# Fitting a minibinder to an archaeal Toprim protein

One aspartate on the target meets both a tyrosine and a lysine of the starting binder, forming a hydrogen bond and a salt bridge. It belongs to a Toprim domain-containing protein from a Candidatus Aenigmatarchaeota archaeon.

Target sequence: MNMKIEPETREFKEVIDELNHCTVIVEGKNDANALKKLGVNIKNIVKINSRPLAEVVYRISETRKATEVVILTDFDQEGRRIASRLRVLLQRYKIHVNSSLRRSVMRFGRTRIEDLKNIIKEDDHYGKVGTDFHKISHKSENKNKRYSRKTRRDRGDFWSN

The starting binder has 63 residues, with two helices joined by a loop: QSEDERLIQFLEGMLYFLNKMLRGYEKGGSEFDAEDAARIRQLIARTKRQLAEARARKARRNQ

This is the structural model for those sequences.
Amino acid sequence: MNMKIEPETREFKEVIDELNHCTVIVEGKNDANALKKLGVNIKNIVKINSRPLAEVVYRISETRKATEVVILTDFDQEGRRIASRLRVLLQRYKIHVNSSLRRSVMRFGRTRIEDLKNIIKEDDHYGKVGTDFHKISHKSENKNKRYSRKTRRDRGDFWSN
Amino acid sequence: QSEDERLIQFLEGMLYFLNKMLRGYEKGGSEFDAEDAARIRQLIARTKRQLAEARARKARRNQ
């Protein structure tokens, strides 16, 4: 049954890299802070903060129309309802919504802690936060780490596109 | 700054999302199944232990 020995740790790191090429919508500040702690750049994160969803989408359309959007509202029924409304609104502006990446975030619960520690150690990026933070936050480095190719899970992934 | 500080932040973010996922399962609207919920609970417990250990190491280092 062990279908692959391949890279559970790389899947987590690849998910974070992909999020850093998207606009990520979350419900509030605590969600945003948690994503920042996981390595998502704060400039990629848009918080709803109880604002009308149309206002959130309009602001995205003004400044971020070219990037994909990932909706990371809560995973319960209410969070899915909000995500569905956001998708309709975003589509009116012809903004692409990446539903498969949302599902990939849910695989965080399948990642072992030991593998996550190794990811942290391998990320030289931590050492360059200081002076390099002249808005160089989305360095090409993130792109390189993302493009390993489609190593789709053969199974055990309960989420489809 | 330190490895412990980075690990503490990472574990805090992971724990936040793991708890959010588990709450979704418990409310009956989750996109997870029972096997995933069991893994989330185990990972939460381990994450809490490692977070406590990292915090203890940081406190001793700052003495």

Every structure here is modeled, and every effect on binding is predicted rather than measured.

## 1. What does Y16K+S30A+E31P do?

Predicted affinity is far lower than at the start, and no reliable pose emerges. Binder Y16, in the first helix, loses the side chain that hydrogen-bonds to target D31. In the loop, proline cannot replace E31's salt bridge to target R102, while S30 has little contact to lose.

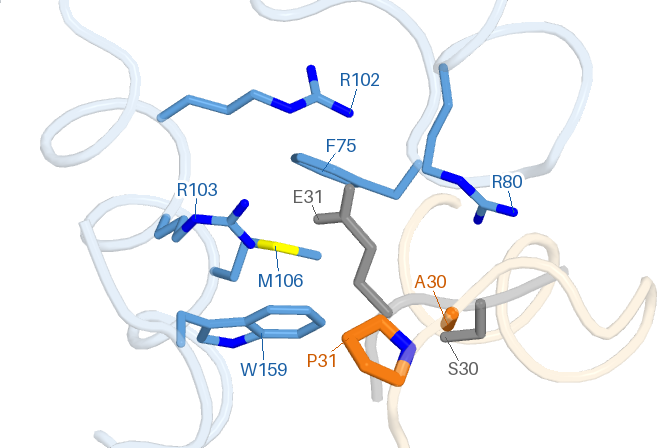
E31P and S30A on the earlier pose, with old side chains gray, new ones orange, and target residues including R80 and R102 blue. In every panel, a dashed line is a polar contact in that particular model; the description keeps to bonds found in a majority of the models.

## 2. How does L7F+M14F+F17M fare?

This mutant scores above the start and becomes the running best. The pose shifts: binder F7 meets target I120, and binder F14 lies against target F12 and L116, while M17 only grazes the surface. The new rings may suit this nonpolar patch, though no substitution is tested alone.

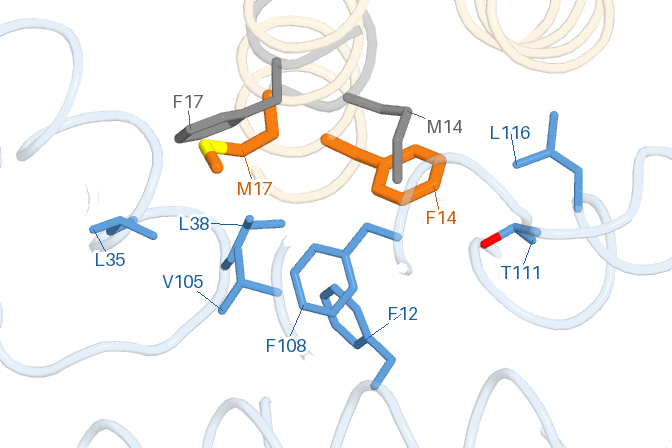
M14F and F17M beside target F12, L38 and L116.

## 3. What follows from F7Y+F10E+E12R?

By the model, binding is much less likely, with no convincing pose. Glutamate replaces binder F10 among hydrophobic target F12, L38 and I120, and binder E12's salt bridge to target K37 gives way to like charges. Either mismatch could be responsible.

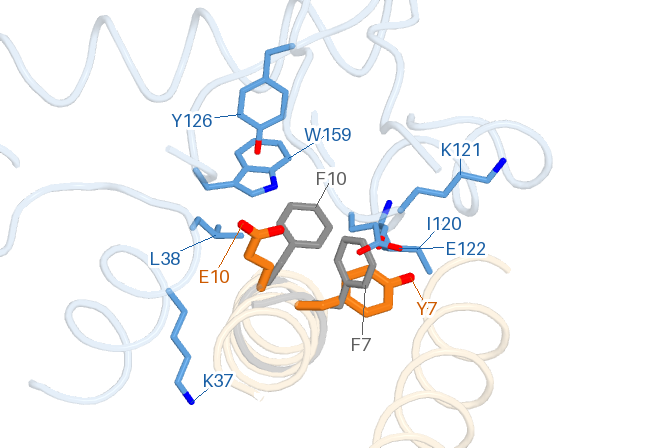
F10E and F7Y on the earlier pose, near target L38 and I120.

## 4. What happens with Q9E+Y16N+G24R?

The mutant scores far below the running best and cannot be placed reliably. Asparagine is probably too short to cover target N30, D31 and A34 as binder Y16 does, although arginine might also crowd target F75.

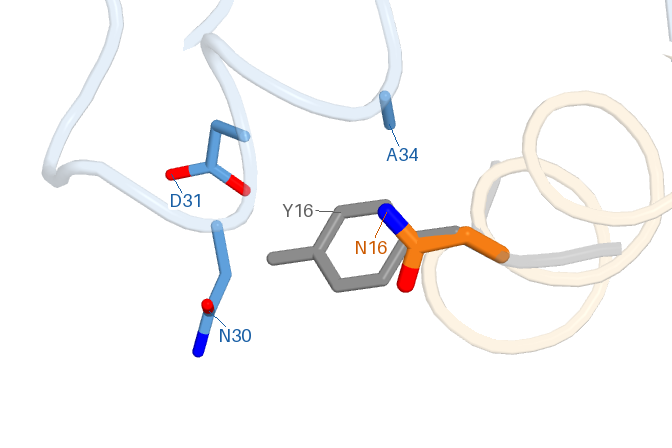
Y16N on the earlier pose, with target N30, D31 and A34.

## 5. Where does L11F+Y16R+R46K lead?

It is predicted to impair binding severely. In a different pose, binder R16 has no lasting partner, F11 meets target E55, and position 46 leaves target I113. Losing the tyrosine's hold on target D31 plausibly contributes.

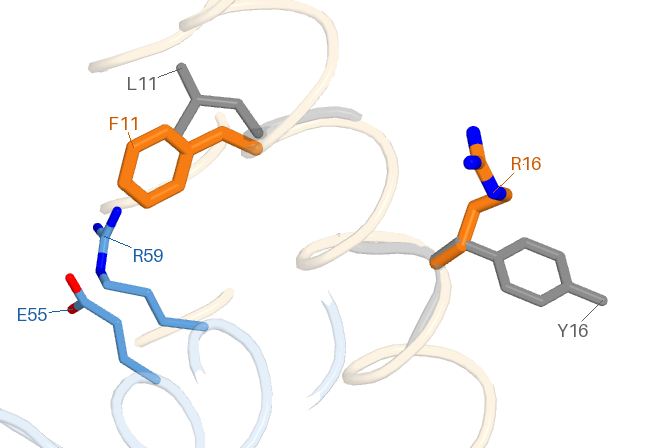
Y16R and L11F in the new pose, near target E55 and R59.

## 6. What does R46S do alone?

Predicted affinity is higher, and serine joins the running best. In the second helix, binder R46 rests against target I113, whereas S46 just brushes target E6. A long, charged side chain may be a burden here, but the contacts do not clearly explain the gain.

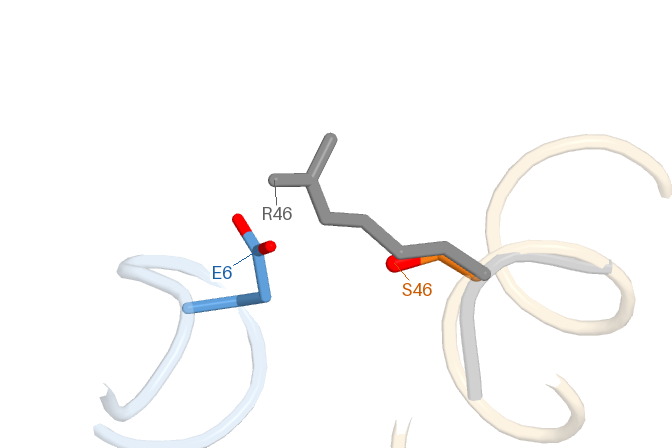
R46S in the new pose, beside target E6.

## 7. How about F7L+F14A+R61A?

This combination scores far below the running best and binds differently in the model. Binder position 7 leaves target I5, and position 14 leaves target T9 and F12. Position 61 makes no steady contact either way, so the lost rings seem the likelier cause.

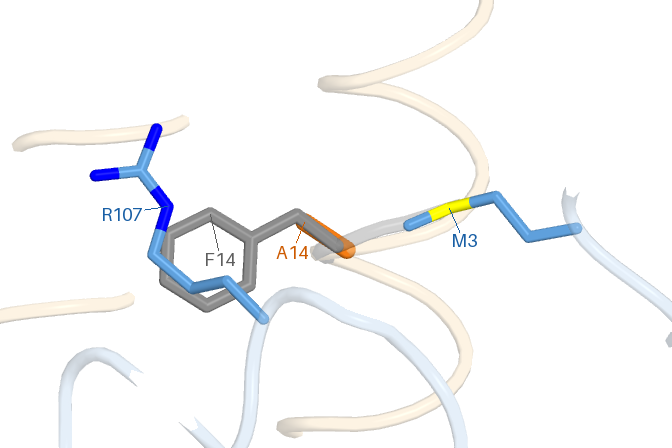
F14A in the new pose, with target M3 and R107.

## 8. What is the effect of I40V?

Predicted affinity is much lower. Binder I40 sits against target G109, but valine, one carbon smaller, loses touch. The pose shifts, and binder Y16 loses its hydrogen bond to the backbone of target D31. A close fit at the glycine may help position both helices.

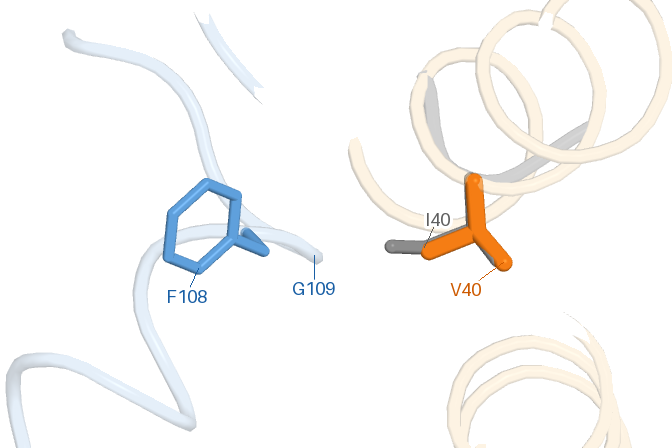
I40V in the new pose, near target F108 and G109.

## 9. How does F14E+Y16F+K20N compare?

By the model, it is far less likely to bind. Binder F16 lacks the hydroxyl for target D31, and N20 lacks the charge for target D31 and D74. Both disengage in a different pose, where binder E14 pairs with target R80 and R102.

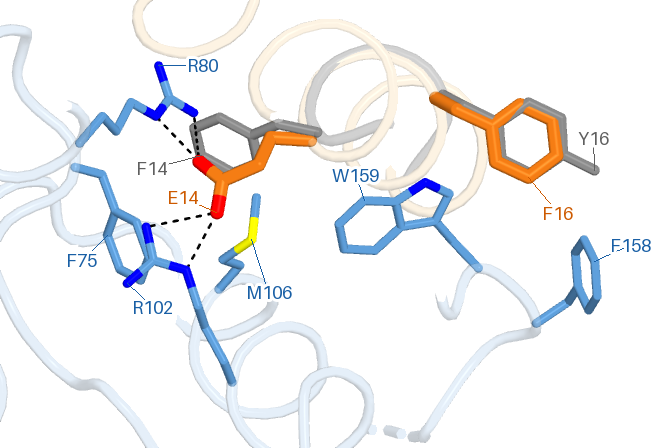
F14E and Y16F in the new pose, with target R80 and R102.

## 10. What comes of F10Q+L11T+Y16F?

Predicted binding is badly impaired, leaving no dependable pose. Polar glutamine replaces the ring lying against target F12 and L38, and binder Y16 loses its hydroxyl. Both probably matter more than binder L11's glancing contact with target T9.

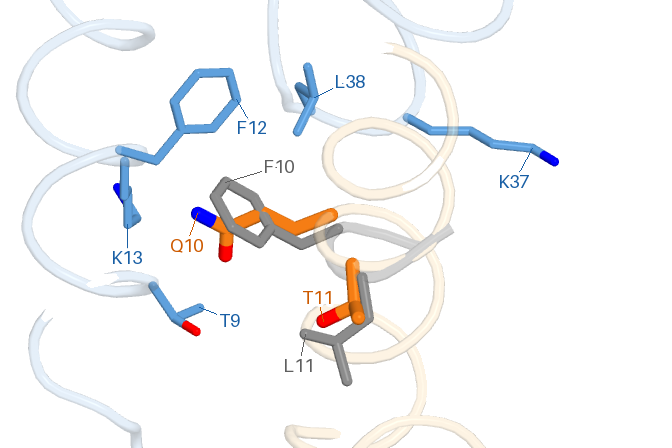
F10Q and L11T on the earlier pose, near target T9, F12 and L38.

## 11. What does R6K+G24A+A45V change?

It is predicted to improve binding, and all three substitutions enter the running best. Binder A24 settles against target F75 and D76, which glycine only skims, while K6 and V45 make no steady contact. As the pose shifts, binder F10 gains a backbone hydrogen bond with target K37, and binder R39 reaches target R112. Alanine's methyl may help, but its effect is not isolated.

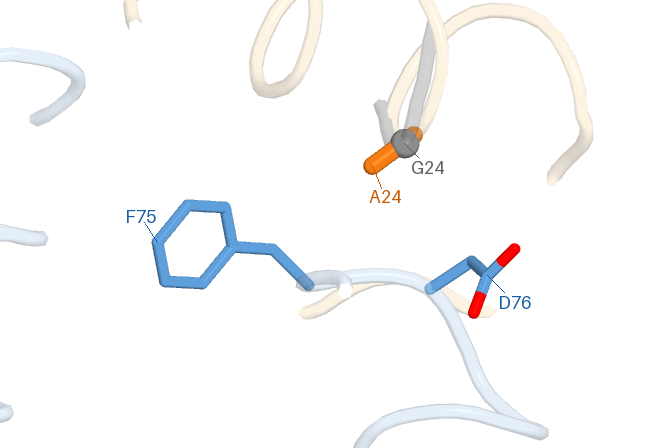
G24A in the new pose, beside target F75 and D76.

## 12. How does E35A turn out?

It scores far below the running best, with no trustworthy pose. Binder E35 hydrogen-bonds to target T111 through its own backbone, which alanine retains, so this contact does not explain the loss.

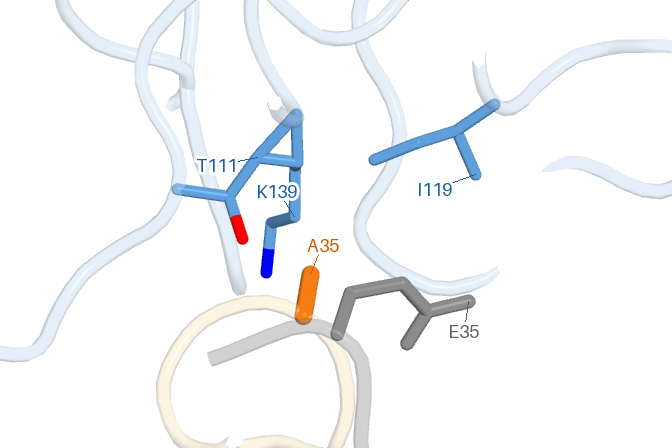
E35A on the earlier pose, with target T111 and K139.

## 13. What about F14M+R39Y+K58A?

Predicted affinity is far lower, and the binder docks differently. Its position 14 leaves target F12 and F108, and Y39 lacks arginine's hydrogen bonds to the backbone of target F108 and R110. Either loss could matter, while binder position 58 stays off the interface.

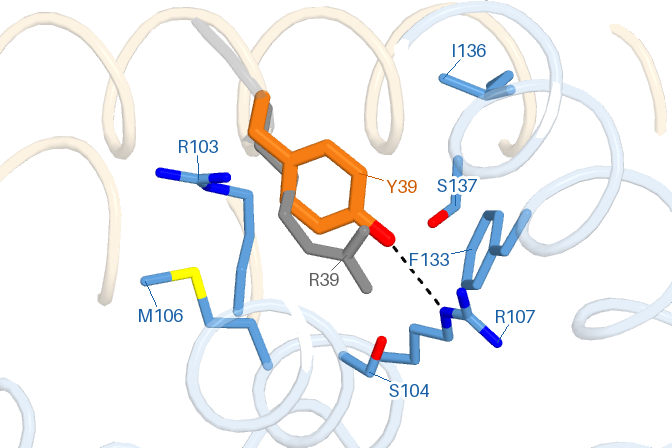
R39Y in the new pose, near target R103 and I136.

## 14. Where does F7D+E31K+I40L land?

This mutant is much less likely to bind, by the model, and finds no settled pose. Aspartate replaces a ring against target M3 and I5, and lysine reverses the charge paired with target R80 and R110. Leucine may also alter the fit at target G109.

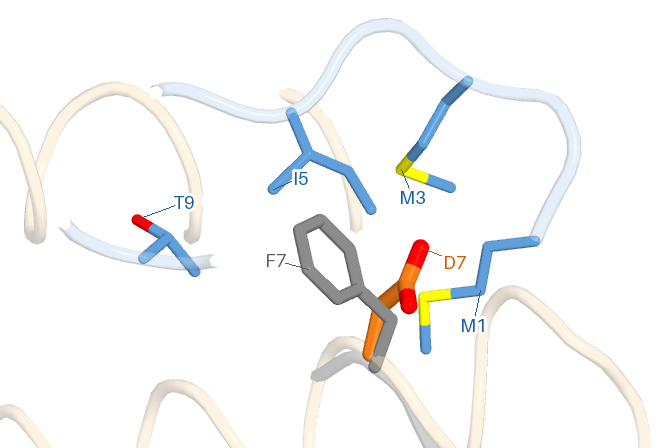
F7D on the earlier pose, beside target M3 and I5.

## 15. What results from L18M+A24K+E31Q?

It scores far below the running best, although binder K24 gains salt bridges to target D74 and D76. Binder Q31 lacks those to target R80 and R110, and M18 loses a faint contact. The pose shifts, drawing binder Y16 off the backbone of target D31, so the losses apparently outweigh the new pairs.

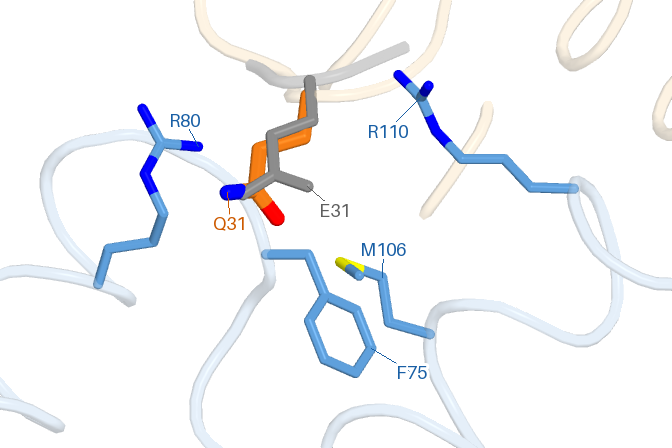
E31Q with target R80, M106 and R110.

## 16. How does E35L fare?

Leucine is predicted to impair binding greatly, and no reliable pose remains. As with alanine, the backbone bond to target T111 offers no explanation. The glutamate's charge may matter near this arginine-rich target loop.

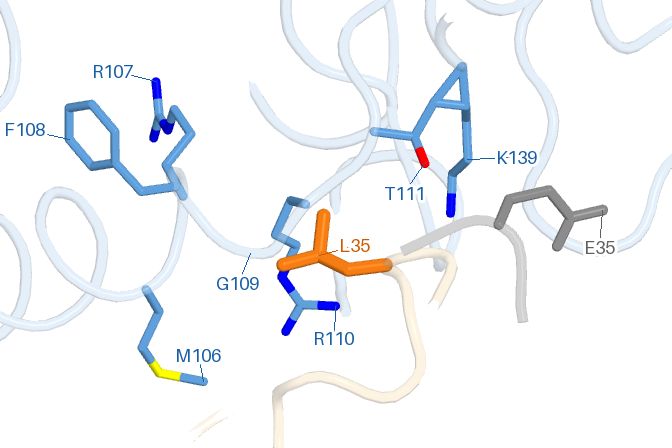
E35L on the earlier pose, near target R110, T111 and K139.

## What the target asks of a binder

The best design carries R6K+L7F+M14F+F17M+G24A+A45V+R46S, and its predicted affinity is far higher than the start's.

Final sequence: QSEDEKFIQFLEGFLYMLNKMLRAYEKGGSEFDAEDAARIRQLIVSTKRQLAEARARKARRNQ

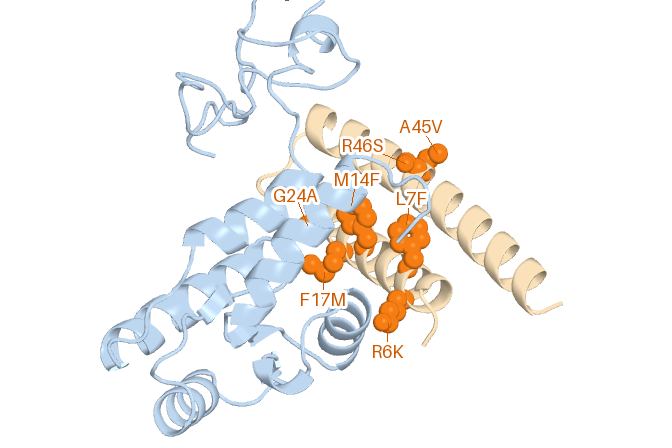
The final complex, with the target pale blue, the binder pale orange, and side chains that differ from the start as orange spheres.

The predictions favor aromatic side chains at binder positions 7, 10 and 14, covering target M3, I5, F12, L38 and F108. Further along, they favor binder Y16 and K20 at target D31 and D74, a small alanine at 24, and acidic E12 and E31 facing target K37, R80 and R110. These preferences come from combined substitutions, so individual contributions remain uncertain.

In the second helix, binder D36 and R39 hold the target loop around R110. Single substitutions favor glutamate over alanine or leucine at 35, isoleucine over valine at 40, and serine over arginine at 46. The models disfavor designs that put charges into the nonpolar patch, replace binder Y16, or sacrifice established salt bridges.